Designing a nanobody against a bacterial J domain

The site on this target, a J domain-containing protein from Pseudomonadota, posed a problem of mixed chemistry. Arginines lay among nonpolar side chains on its helices, next to a loop carrying histidine, proline and aspartate, and a binder had to cover this surface without stranding charged groups away from water.

Target sequence: MLKWLLLLAIVYAAWRFLRPAPKRQRSPLAEARALLGVTHDADEAAIRAAHRRLISEIHPDRGGSPERARQANAARDTLLARLRRD

Starting nanobody: DVQLVESGGGLVQAGGSLGLSCAASGTISSIGWMGWYRQAPGKQREMVATSLDPDIIRYADSAKGRFTISRDNAKNTVYLQMNSLKPEDTAVYYCNYLDFSSSSGYTNYWGQGTQVTVSS

The two are predicted to dock like this:
């Protein structure tokens, strides 16, 4: 009787701690490159040009939003930070 | 933060010309829209012309063909050349800087305004 309760407790604990790892998300670098439309080997000038092109479409008078601007800025900063490490 | 100082406003006769300038000082990012809005008494402020850089320019329909915006990034200064002025152009003209370097997305900065009066 007690052995079976201990087994159930062990199985429950194992299930609890062995839950599937979160899905592997696409890397922040890959997301930033997709947002700006740049290749893996883009240099600083290409990243800044892509950001400038994207923000040319973002203006509050034409339906632009701070959220779109934050995404564009974050993508630029993410890619520039990687270049400086290299 | 950014401070904007307009100059060049005044009184001019209809058909005349006037040049406005706006110098930006303080912590300026490398990228943002600089331009001109205007507000006539009893009306909402409206865009006149704005520039992201020398090559990307937007004009209001009322300004096309008469007004020219230009920008000197070395001096952080934007200019508005206004030609063929009409009494309807009478307004306070405000410099605007929309800065895209902010983590909050973008930030608007406004000048104090300069009066432009066009007499018939």
């Amino acid at each position: 009787m007690l052995k079976w309760l201990l087994l159930l407790a062990i199985v429950y604990a194992a299930w609890r701690f062995l839950r599937p790892a979160p899905k592997r998300q696409r890397s922040p670098l890959a997301e930033a490159r997709a947002l700006l439309g740049v290749t893996h080997d883009a240099d600083e000038a290409a990243i800044r040009a892509a950001h400038r092109r994207l923000i040319s479409e973002i203006h509050p008078d034409r339906g632009g939003s701070p959220e779109r601007a934050r995404q564009a800025n974050a993508a630029r900063d993410t890619l520039l930070a990687r270049l400086r490490r290299d | 933060d950014v401070q904007l100082v307009e100059s060049g406003g005044g009184l001019v006769q209809a058909g005349g010309s006037l040049g406005l300038s706006c110098a930006a000082s303080g912590t300026i990012s490398s990228i943002g829209w600089m331009g001109w809005y205007r507000q006539a008494p009893g009306k909402q402020r409206e865009m006149v012309a704005t520039s992201l850089d020398p090559d990307i320019i937007r004009y209001a329909d009322s300004a096309k063909g008469r007004f020219t915006i230009s920008r000197d990034n070395a001096k952080n200064t934007v200019y508005l050349q206004m030609n063929s002025l009409k009494p309807e152009d009478t307004a306070v003209y405000y410099c605007n800087y929309l800065d895209f370097s902010s983590s909050s997305g973008y930030t608007n900065y406004w000048g104090q305004g300069t009066q432009v009066t066009v007499s018939s």

All structures and binding effects here were predicted by computation, and none was measured. Numbering runs sequentially along each chain and follows no antibody scheme.

The first variant, Phe100Tyr + Tyr106Phe, altered the binder's CDR3 loop. Phe100 had rested on target Ile55, Ile58 and Ala69, while Tyr106 lay along the target loop and hydrogen-bonded to its Gly64 backbone. The pair was predicted to strengthen binding and became the working design. Tyr100 added a hydrogen bond to the target's Ile58 backbone, and Phe106 still covered the loop. A hydroxyl may have been more useful at 100 than at 106, though neither replacement was tested alone.

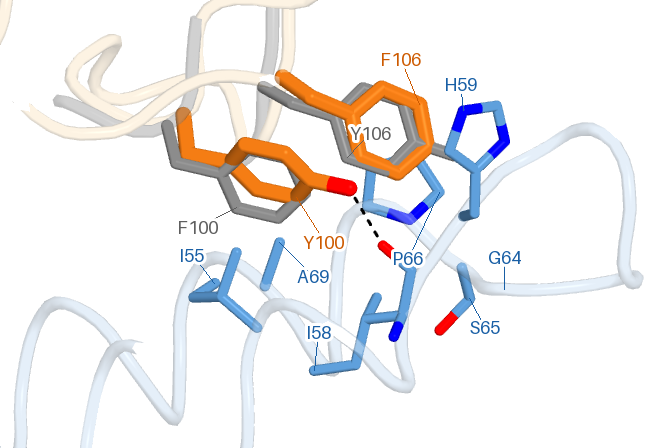
Phe100Tyr + Tyr106Phe near target Ile55, Ile58 and Pro66, with old side chains gray, new ones orange and target residues blue. The close-ups each come from a single predicted structure, whose polar contacts are dashed; some don't hold up in repeat predictions, and the text doesn't count them.

Tyr100Phe + Ser103Asp removed that new hydroxyl and changed a serine that grazed target Arg70. This binder was predicted to fall far short of the working design, with no reliable placement on the target. Phe100 had been tolerated at the start, so the aspartate probably contributed.

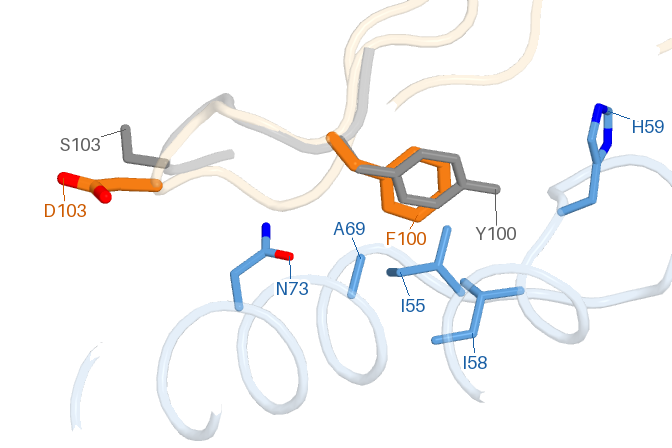
Tyr100Phe + Ser103Asp with target Ile55, Ile58 and Asn73.

Leu98His + Phe106Ile changed a leucine lying against target His59 and Pro60 and a ring covering target Pro60, Pro66 and Ala69. The modelled grip loosened greatly, and no clear binding arrangement emerged. A more polar residue at 98 or a smaller one at 106 may have fitted poorly against the prolines.

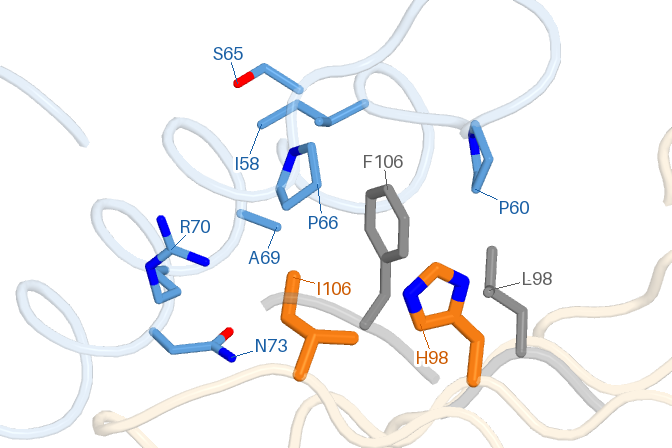
Leu98His + Phe106Ile with target Pro60, Pro66 and Ala69.

Ile31Asp + Tyr100Phe replaced a CDR1 isoleucine touching target His51, Arg52 and Ile55, and again removed the hydroxyl bonded to target Ile58. The prediction was a setback. Asp31 formed salt bridges with target Arg48 and Arg76, but these apparently did not repay the lost hydrogen bond and nonpolar contact.

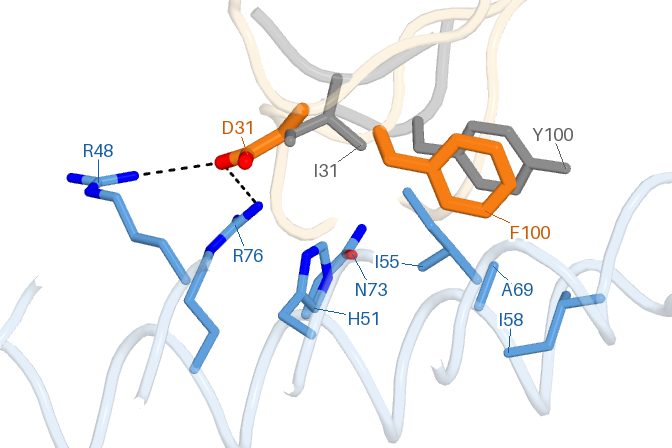
Ile31Asp + Tyr100Phe with target Arg48, Ile58 and Arg76.

In CDR2, Leu52Ile + Asp53Gly changed a leucine resting on target Ser56 and an aspartate just reaching target Arg52. With these replacements, the complex was expected to be less stable. Ile52 met target Arg52 and Ile55, while binder Ile31 lost both. This rearrangement may have cost more than a new salt bridge from binder Asp55 to target Arg52 returned.

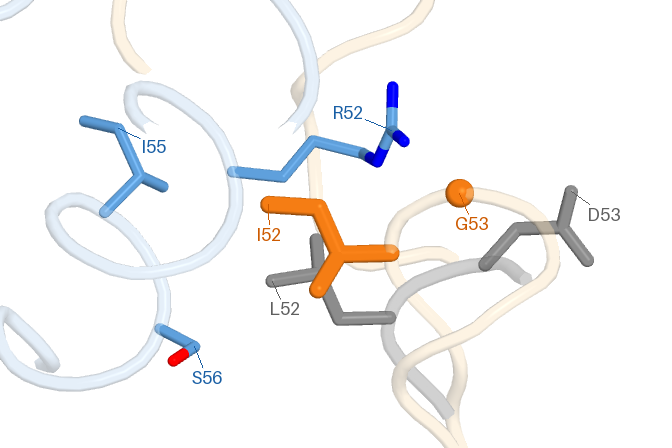
Leu52Ile + Asp53Gly with target Arg52, Ile55 and Ser56.

Leu52Gly + Tyr100Phe removed both the side chain on target Ser56 and the hydroxyl bonded to target Ile58. Computed binding was greatly diminished, and the binder's position became uncertain. Glycine probably added to the cost of losing the hydroxyl by leaving a gap or making CDR2 more flexible.

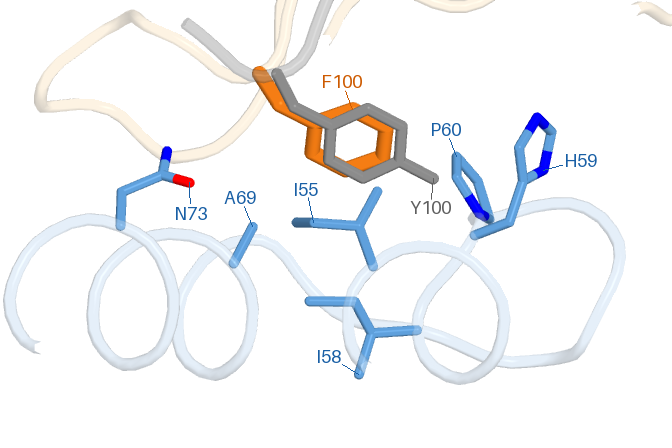
Tyr100Phe with target Ile55, Ile58 and Ala69.

Arg58Thr + Gly105Ile replaced an arginine lying against target Arg62, despite their like charges, and a glycine skimming target Pro66, Ala69, Arg70 and Asn73. The pair was predicted to weaken binding sharply, leaving no trustworthy complex. Any relief of repulsion was plausibly outweighed by forcing a branched side chain against the helix.

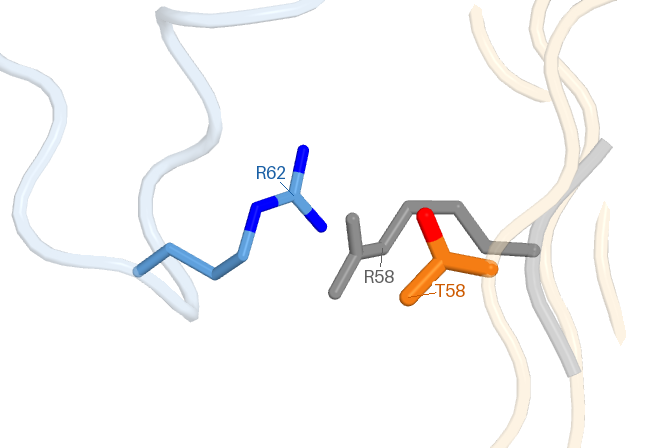
Arg58Thr beside target Arg62.

Tyr100Phe + Gly105Asp changed the same close-lying glycine, along with the tyrosine bonded to target Ile58. In the model, this binder badly underperformed the working design and found no convincing seat. Crowding at 105 may have compounded the loss of the hydroxyl.

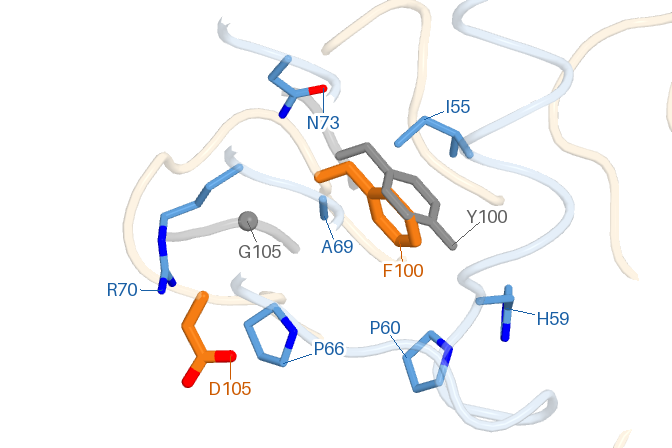
Tyr100Phe + Gly105Asp with target Ala69, Arg70 and Asn73.

Trp33Gln + Asn108Glu replaced a ring set against target Ser56 and His59 and an asparagine at the edge of target Pro60. The predicted grip loosened. Glu108 now leaned on that proline, but Gln33 did not reach the histidine, and binder Tyr37 lost its hydrogen bond to target Asp61. New contacts, including a salt bridge from binder Arg45 to that aspartate, apparently could not make up for the ring.

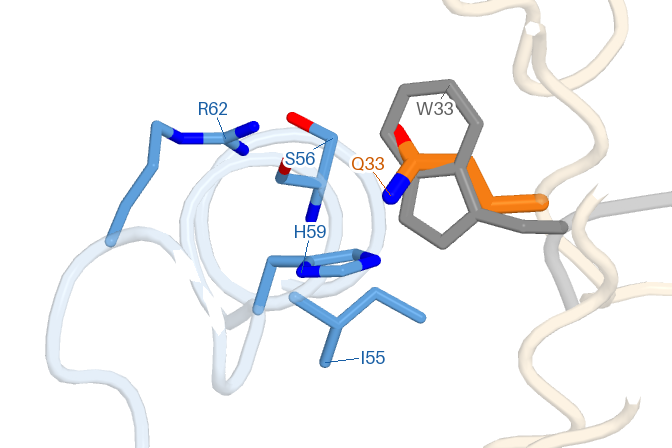
Trp33Gln with target Ser56, His59 and Arg62.

Tyr100Arg + Phe106Arg exchanged the rings covering target Ile55, Ile58, Pro60 and Pro66 for charged chains. The computed result was a large setback, with no dependable structure. Arginines were probably ill suited to a nonpolar patch bordered by positive charge.

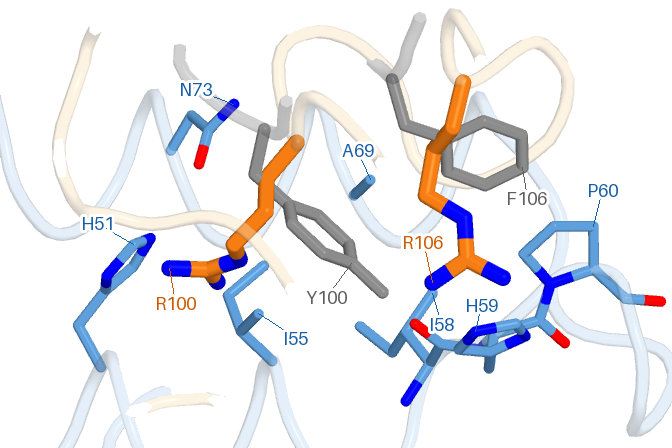
Tyr100Arg + Phe106Arg laid onto the working design's pose, with target Ile55, Ile58 and Pro60.

Ile31Asp + Trp33Tyr + Ser102Gly + Phe106Trp spanned CDR1 and CDR3. Ile31 had touched target His51, Arg52 and Ile55, and Trp33 target Ser56 and His59, while Ser102 brushed target Asn73 and Phe106 covered the loop. The complex was expected to be more stable, and this became the working design. Asp31 formed salt bridges with target Arg48, Arg52 and Arg76. Tyr33 stayed on target His59 and hydrogen-bonded to target Arg62 and the Ile55 and Ser56 backbone. The binder backbone from 100 to 102 bonded to target Arg76, and Trp106 kept the loop contacts. Better polar pairing probably helped, but no single replacement could be credited, and Asp31 had already appeared in a losing variant.

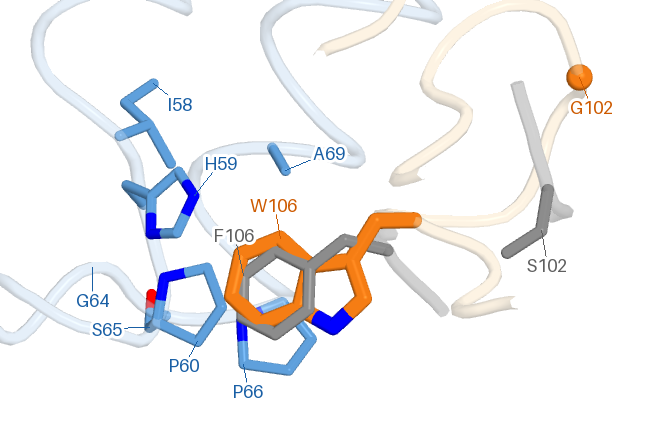
Phe106Trp and Ser102Gly with target Pro60, Pro66 and Ala69.

Tyr33Trp + Leu98Ile changed that hydrogen-bonding tyrosine and the leucine on target His59 and Pro60. Predicted binding was diminished. Ile98 kept the leucine's partners, whereas Trp33 retained the hydrogen bond to target Ile55 but lost those to Ser56 and Arg62, which suggested that tyrosine suited this polar spot better.

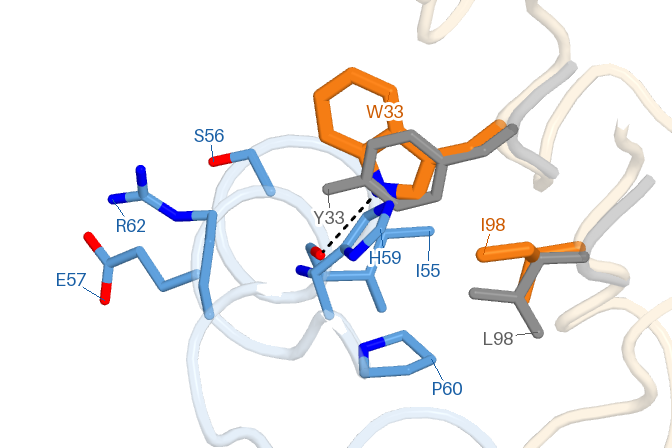
Tyr33Trp + Leu98Ile with target Ser56, His59, Pro60 and Arg62.

Ser30Arg + Pro54Glu altered two residues that scarcely reached target Arg52. The pair was predicted to strengthen binding and joined the working design. The new residues' own contacts did not explain this, since Arg30 sat near the like charge of target Arg52 and Glu54 had no lasting partner on the target. The benefit may have been indirect, as binder Asp53 gained a salt bridge with that arginine.

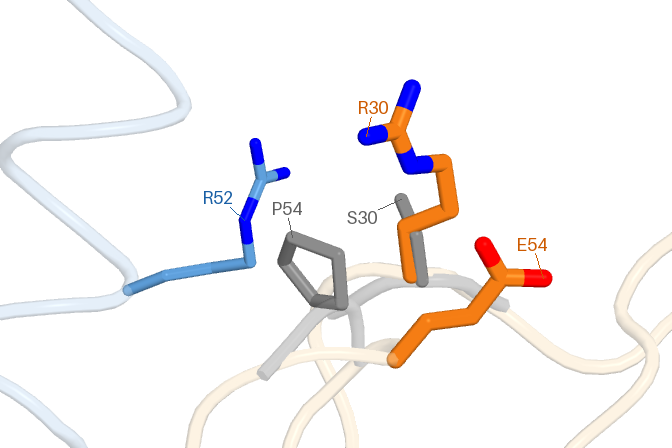
Ser30Arg + Pro54Glu with target Arg52.

Tyr33Glu + Ile56Leu + Tyr100Lys + Gly105Ala replaced both tyrosines bonded to the target backbone, an isoleucine on target Ser56 and a glycine bonded to target Asn73. This binder was predicted to trail the working design by far and could not be placed reliably. Trading two fitted rings for charges was a likely cause, though the other replacements may have contributed.

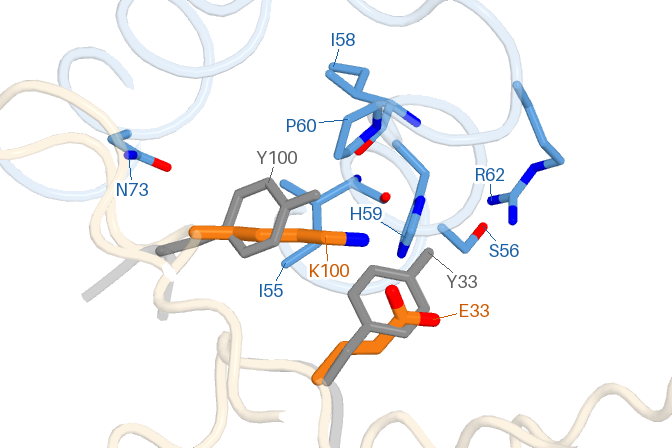
Tyr100Lys and Tyr33Glu laid onto the working design's pose, with target Ile55, Ile58 and His59.

Arg30Phe + Ile56Asp + Ser104Asp + Trp106Val changed residues lying, respectively, by target Arg52, Ser56, Asn73 and the loop prolines. The modelled grip loosened greatly. Phe30 settled on target Arg52 and Asp56 hydrogen-bonded to target Ser56, but Asp104 lost the backbone bond to target Asn73 and Val106 reached only target Ala69. Uncovering the loop probably accounted for much of the loss.

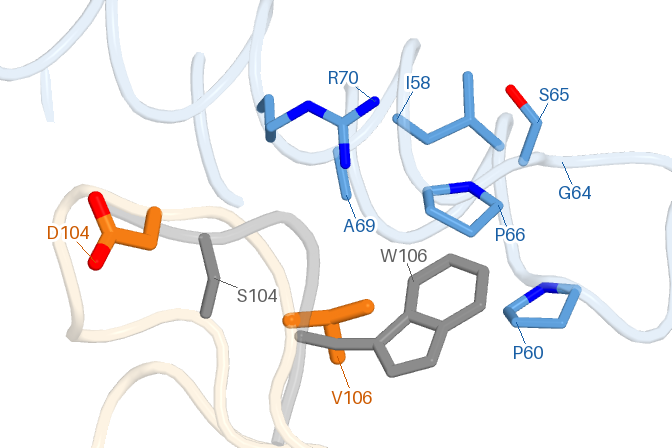
Trp106Val and Ser104Asp with target Pro60, Pro66, Ala69 and Arg70.

Leu52Tyr + Trp106Tyr replaced the leucine on target Arg52, Ile55 and Ser56 and the tryptophan across the loop. Computed binding was diminished. Tyr52 traded target Arg52 for His59, Tyr106 missed target Gly64 and Ser65, and binder Asp31 lost its salt bridge to target Arg52. These losses seemingly outweighed a new bridge from binder Arg30 to target Glu44.

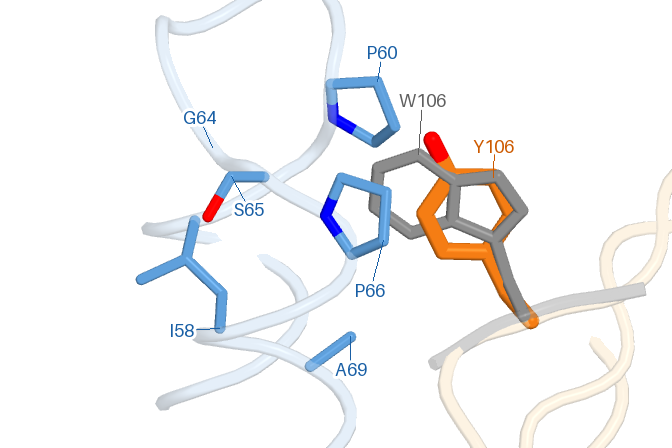
Trp106Tyr with target Pro60, Gly64, Ser65 and Pro66.

The best design overall carried Ser30Arg + Ile31Asp + Trp33Tyr + Pro54Glu + Phe100Tyr + Ser102Gly + Tyr106Trp. It was predicted to bind far better than the starting nanobody, with moderate confidence in the modelled interface.

Final sequence: DVQLVESGGGLVQAGGSLGLSCAASGTISRDGYMGWYRQAPGKQREMVATSLDEDIIRYADSAKGRFTISRDNAKNTVYLQMNSLKPEDTAVYYCNYLDYSGSSGWTNYWGQGTQVTVSS

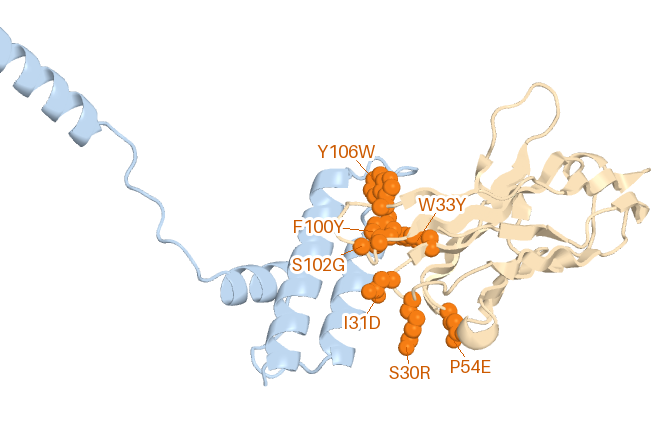
The final complex, with the target pale blue, the binder pale orange and side chains that differ from the start as orange spheres.

The predictions favored an interface built on three binder rings: tyrosine at 100, lying on target Ile55 and Ala69 and bonding to the Ile58 backbone; tyrosine at 33, resting on target His59 with polar partners for its hydroxyl; and tryptophan or phenylalanine at 106, covering the loop prolines. Around these, the preferred binder offered Asp31 and Asp53 to the target's arginines and kept leucines at 52 and 98 and glycine at 105. Designs scored as weaker when they replaced the rings with small or charged residues, dropped the hydroxyl at 100, or added a side chain at 105, and none with a new acidic residue in CDR3 improved, despite the basic target. Because replacements always came in groups, each of these preferences remained an inference.